The starting design was a 75-residue minibinder modelled against a repressor protein, or possibly one domain of it.

Target sequence: MTFDYSSLNGRIIEKFGSQYNFAREMGLSERSISLKLNGKVGWKQAEIAKAVSILGIETADIPRYFFNLQVQNN

Starting design: DEEEEEEEEEEEEEEDNSPVARKIREIRILKRAAKRQIRLFRRQGDPNSHQAKILKSNAKTLLELKYAPIEELAQ

The predicted pose of the binder on its target:
């Protein structure tokens, strides 16, 4: 069981060109962003609110981008 | 005695594209996502595992996001 952040990663690259640029805009370190995108650390409400604002993500899509829980291939 | 009504799918209950109707649909979507996190949390063998803690935190976060859209509409 893992979180699938592939859609979020794609949106980040589309809007900011890199995770580094996204981290700068979020006010977070590159490491913090990397840990969140690797499922090692969760997202806080304020972080998600800011992320959807700067990425142009609709509230209805938040579960797909940030809470997309996937079962490993089988 | 009160009959238990199942929580029904509230998606597309009425086709209304007003800002309020869109927020209500968003709230339903976030509520469902939070319930999924709680359901998976309850199926963890260890409620203090890293995965269980993330699932519980996710449910809380989704519910907090749910309330924020309502406040924006109410002003």
């Amino acid at each position: 069981m893992t979180f699938d952040y592939s859609s979020l990663n794609g949106r980040i690259i589309e809007k900011f060109g890199s995770q580094y640029n996204f981290a700068r805009e979020m006010g977070l370190s590159e490491r913090s962003i990397s840990l969140k995108l690797n499922g090692k650390v969760g997202w806080k409400q304020a972080e998600i609110a800011k992320a959807v604002s700067i990425l142009g993500i609709e509230t209805a899509d938040i579960p797909r981008y940030f809470f997309n829980l996937q079962v490993q291939n089988n | 005695d009160e009959e238990e009504e199942e929580e029904e799918e509230e998606e597309e209950e009425e086709e209304d594209n007003s800002p309020v109707a869109r927020k209500i649909r968003e709230i339903r979507i976030l509520k469902r996502a939070a319930k999924r996190q709680i359901r998976l949390f309850r199926r963890q063998g260890d409620p203090n595992s890293h995965q269980a803690k993330i699932l519980k935190s996710n449910a809380k976060t989704l519910l907090e996001l749910k309330y924020a859209p309502i406040e924006e509409l109410a002003q």

All structures and rankings here were computed rather than measured, so any statement about binding is a prediction.

The binder sat on the target with two helices. From helix 1, E26, I29, L30 and A33 covered a helical patch formed by target T59, A60, I62 and P63, while binder L40 reached target M1 and L69. From helix 2, Q51, I54, L55, N58 and L62 lay against target loop residues M1, F3, F67 and L69. Further along, binder T61, E64 and L65 gathered around target Q45, with L65 also meeting target I48 and I62.

## Candidate 1: E26A and I54L

Binder E26 had rested against target T59, and binder I54 against target F3. With both replaced, the candidate ranked higher and became the running best. A26 met target A60 as well as T59, whereas L54 only brushed target G39, V41 and G42. Alanine and leucine both favor helices, which may have helped, but neither replacement was tested alone.

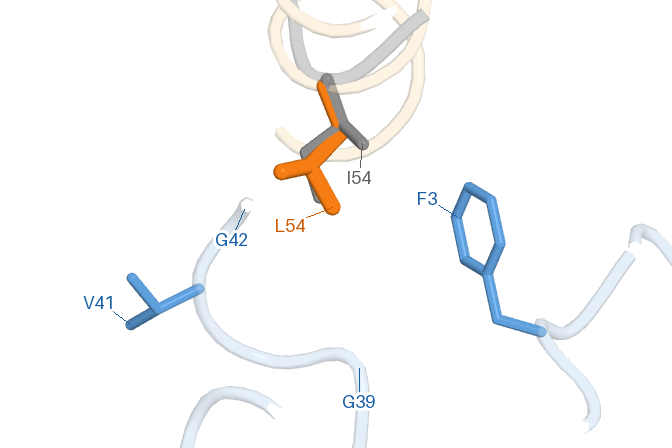
I54L near target F3, G39, V41 and G42, with the old side chain in gray, the new one in orange and target residues in blue. Here and below, any dashes link polar atoms that lie close in one sampled model; the description keeps to bonds found in a majority of the models.

## Candidate 2: F41Y

F41, in binder helix 1, had no lasting contact with the target. Tyrosine left the ranking about level and was not kept. It found no steady partner either, so the added hydroxyl probably had little to contribute.

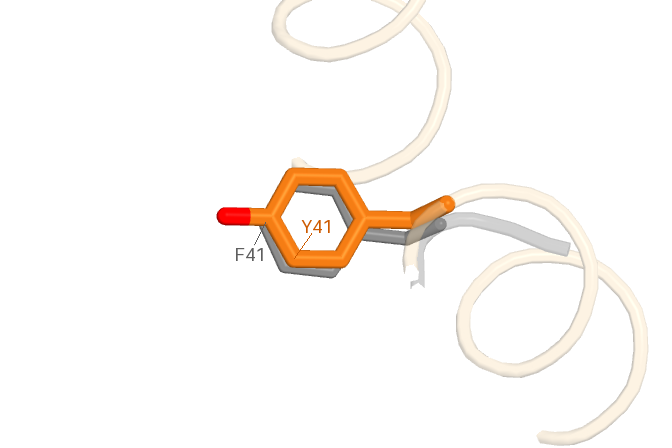
F41Y, with no target residue close enough to draw.

## Candidate 3: P69V

Binder P69 lay in helix 2 without a steady target contact. The valine candidate ranked far higher and took over as the running best. V69 only grazed target T59, which seems too little to explain so large a gain. Proline lacks the backbone NH needed for helical hydrogen bonding, so removing it may have steadied the helix that carries L62 and L65.

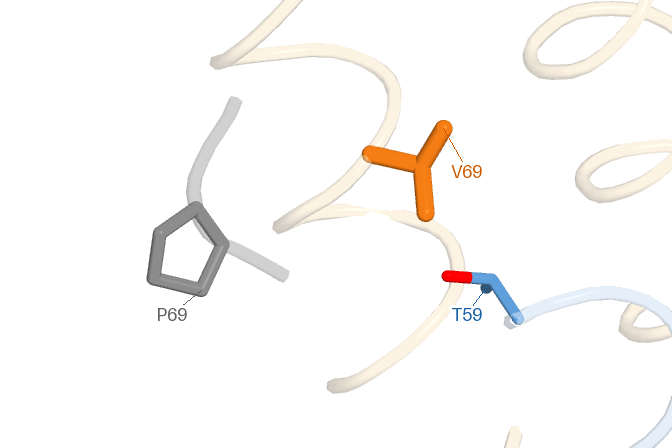
P69V beside target T59, with the old binder laid onto the new pose.

## Candidate 4: R22K

Binder R22 formed a salt bridge from helix 1 to target E58. Lysine ranked about the same, and arginine stayed. K22 kept the positive charge but made only glancing contact with E58, suggesting that the bridge mattered little.

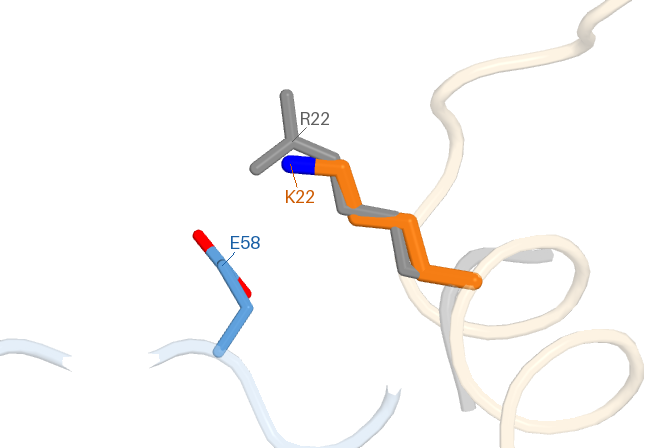
R22K beside target E58.

## Candidate 5: L55M and L62G

In helix 2, L55 had contacted target M1 and L62 had leaned on target F67. This candidate ranked far lower and was dropped. The binder took a different pose, in which neither new residue held a steady contact. Glycine removes the nonpolar side chain and tends to loosen a helix, making it a plausible cause, though the methionine may have contributed.

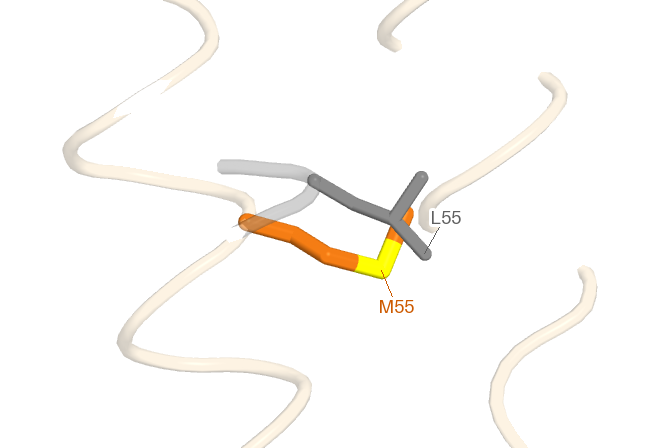
L55M, with the old binder laid onto the new pose and no target residue near enough to draw.

## Candidate 6: R36Y

From helix 1, R36 lightly touched target L69 and V71. The ranking hardly moved with tyrosine, and the running best stood. Y36 settled against target L69, but binder R22 lost its salt bridge to target E58, and binder Q51 its hydrogen bond to the backbone of target M1. The gain and losses may have cancelled.

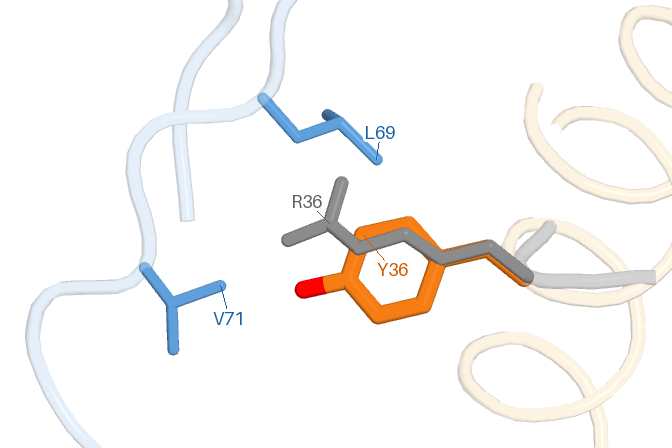
R36Y near target L69 and V71.

## Candidate 7: E64D

Binder E64 lay against target Q45 from helix 2. Shortening it to aspartate gave a similar ranking, so the replacement was not carried forward. D64 scarcely reached Q45, the R22 salt bridge disappeared, and binder T61 lost contact with target K44. These contacts appeared to be dispensable.

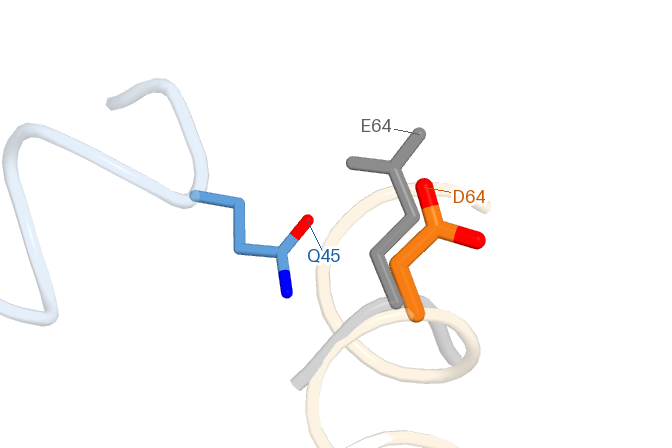
E64D beside target Q45.

## Candidate 8: D1S

D1, in the binder's N-terminal loop, made no steady contact with the target. Serine ranked higher and joined the running best. It made no steady contact either, so the contacts do not explain the gain.

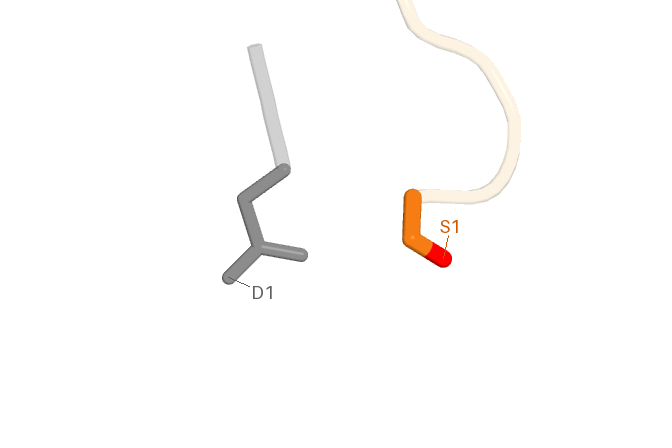
D1S, with the old binder laid onto the new pose and no target residue within drawing range.

## Candidate 9: N58T and L62F

Binder N58 and L62, a turn apart on helix 2, both pressed against target F67. The double replacement ranked far lower and was discarded. No reliable pose emerged from which to read new contacts. A branched threonine and a bulkier ring may have fitted poorly around F67, but their effects could not be separated.

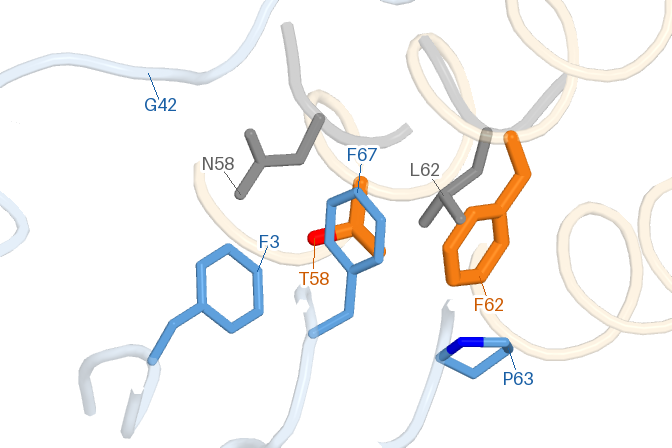
L62F and N58T with target F3, G42, P63 and F67.

## Candidate 10: L54R and L62D

In the running best, binder L54 now rested on target F3, and binder L62 on target F67. Charged residues at these helix 2 positions sent the ranking far lower, and both leucines stayed. The binder could not be placed with confidence. Burying charges against aromatic rings costs them their surrounding water, a likely penalty for either replacement or both.

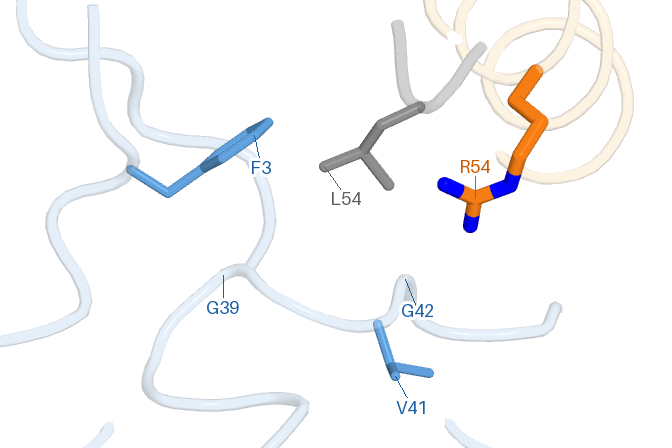
L54R near target F3, G39, V41 and G42, with the variant laid onto the earlier design's pose.

## Candidate 11: A26E and H50Q

A26 in helix 1 touched target T59 and A60, while H50 in helix 2 hydrogen-bonded to the backbone of target K40. The candidate ranked about level with the running best and was not adopted. Both new residues preserved those contacts, and binder T61 gained a hydrogen bond to the backbone of target W43. Position 26 therefore seemed to accept glutamate as well as alanine, unless the two replacements offset each other.

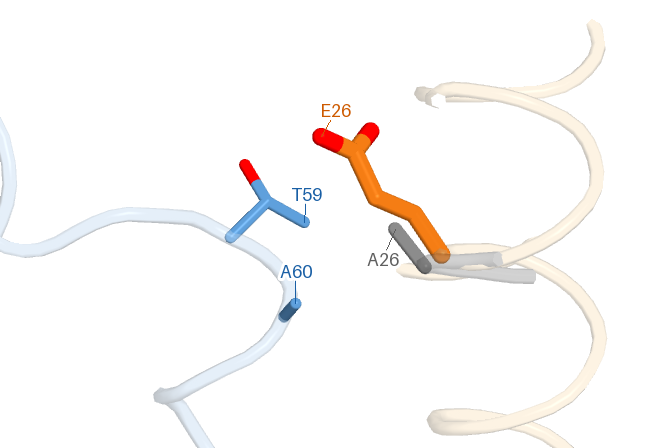
A26E beside target T59 and A60.

## Candidate 12: A26I and L62H

Binder A26 sat against target T59 and A60, and binder L62 against target F67. Replacing them produced a far lower ranking, leaving the running best in place. The pose was too uncertain to assign contacts. Polar histidine may have been a poor substitute for leucine beside F67, although crowding by isoleucine at 26 could not be excluded.

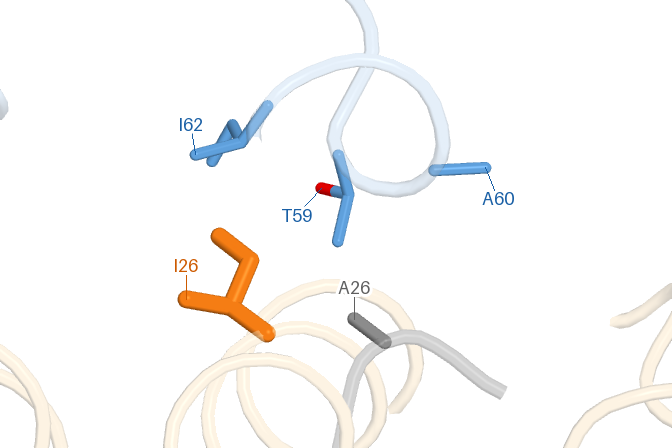
A26I near target T59, A60 and I62.

## Candidate 13: E3D

E3 belonged to the binder's N-terminal loop and had no stable partner on the target. Aspartate made no real difference to the ranking and was left out. D3 likewise held no contact, and keeping the same charge outside the interface probably changed little.

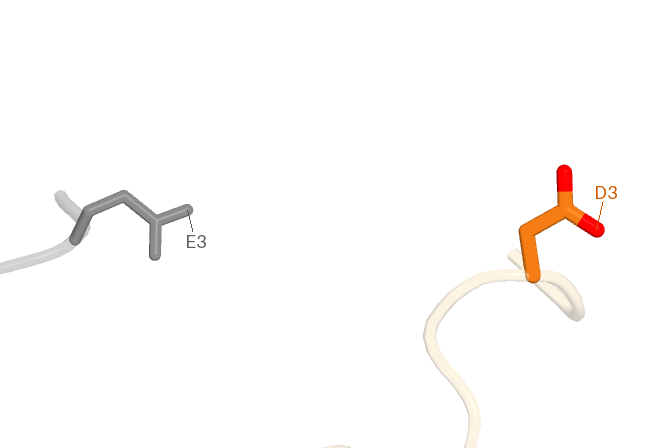
E3D, with the old binder laid onto the new pose and no target residue close enough to show.

## Candidate 14: L30M and L55W

L30 in helix 1 nestled against target I62 and P63, and L55 in helix 2 against target M1. This pair of replacements ranked far lower and was rejected. M30 contacted target T59 instead, while W55 reached target M1 and F3, and binder Q51 lost its packing against M1. New contacts from binder R36 to target L69 and from binder T61 to the backbone of target W43 did not compensate. Either larger side chain may have disturbed a fit suited to leucine.

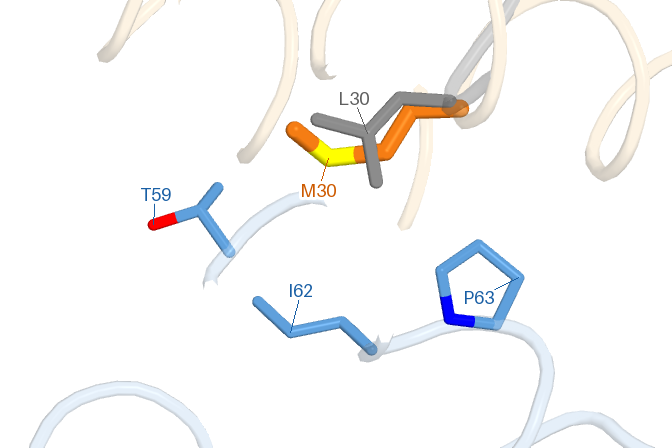
L30M near target T59, I62 and P63.

## Candidate 15: L40A and A74L

L40 in helix 1 lay against target M1 and L69, whereas A74 in helix 2 had no steady target contact. The candidate ranked higher, and both replacements entered the running best. A40 only skimmed target L69, and L74 found no steady partner. Elsewhere, binder Q37 gained a hydrogen bond to the backbone of target F67, and binder L55 gained contact with target L69. The smaller residue at 40 may have let that target loop settle closer, though the effect of L74 was not separated out.

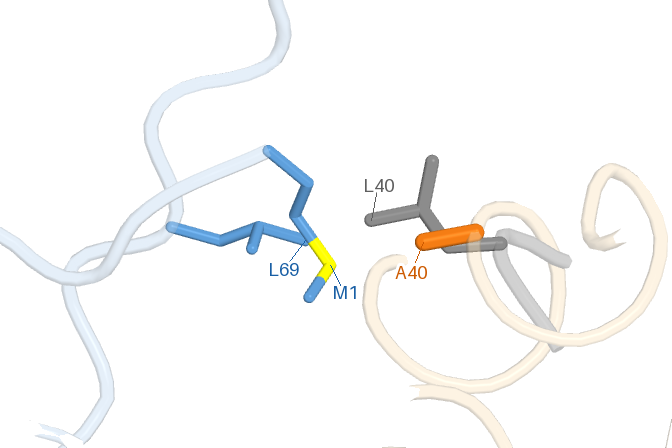
L40A near target M1 and L69.

## Candidate 16: I29M

Binder I29 spanned target A60 and P63 from helix 1. Methionine ranked much the same, so isoleucine was retained. M29 touched only A60, and the hydrogen bond from binder Q37 to target F67 was lost, suggesting that this bond was not essential.

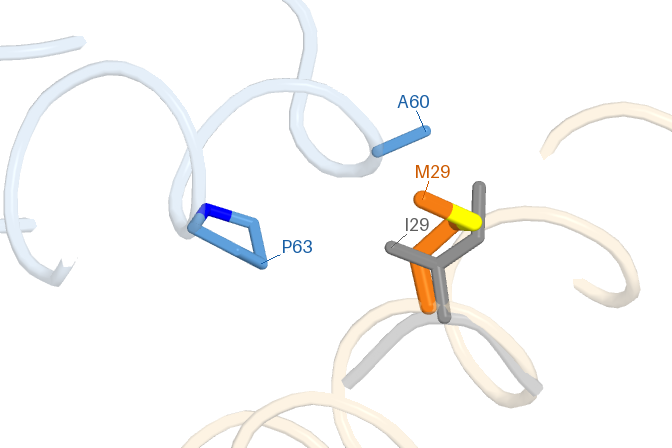
I29M beside target A60 and P63.

## The overall best and what the target favors

Candidate 15 was the overall best and ranked far higher than the start. It carried D1S, E26A, L40A, I54L, P69V and A74L, and its interface was predicted with confidence.

Final design: SEEEEEEEEEEEEEEDNSPVARKIRAIRILKRAAKRQIRAFRRQGDPNSHQAKLLKSNAKTLLELKYAVIEELLQ

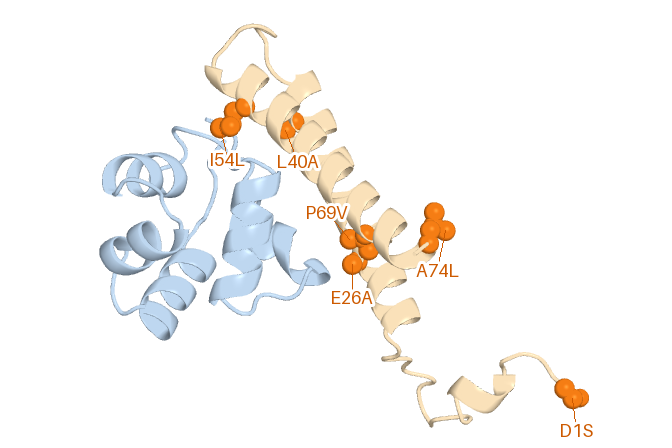
The whole final complex, with the target in pale blue, the binder in pale orange and side chains that differ from the start as orange spheres.

The predictions favored a nonpolar, leucine-rich face on helix 2: L54 on target F3, L55 on target M1 and L69, L62 on target F67, and L65 on target Q45, I48 and I62. On helix 1, small and medium nonpolar residues at 26, 29, 30 and 33 covered target T59, A60 and P63, with some latitude at 26 and 29. Binder N58 and T61 also met target F67. Polar R36, Q37, H50 and Q51 hydrogen-bonded to the target backbone at L69, F67, K40 and M1 respectively, although several polar contacts came and went with little effect.

The predictions also favored valine over proline at binder position 69, and alanine at 40 when paired with leucine at 74. They argued most consistently against disturbing binder L62: candidates with glycine, phenylalanine, aspartate or histidine there all ranked far lower, as did those with methionine or tryptophan at 55. Each carried a second replacement, so the cause remains an inference, but the pattern favored keeping leucine at both positions and avoiding charge or extra bulk on that face.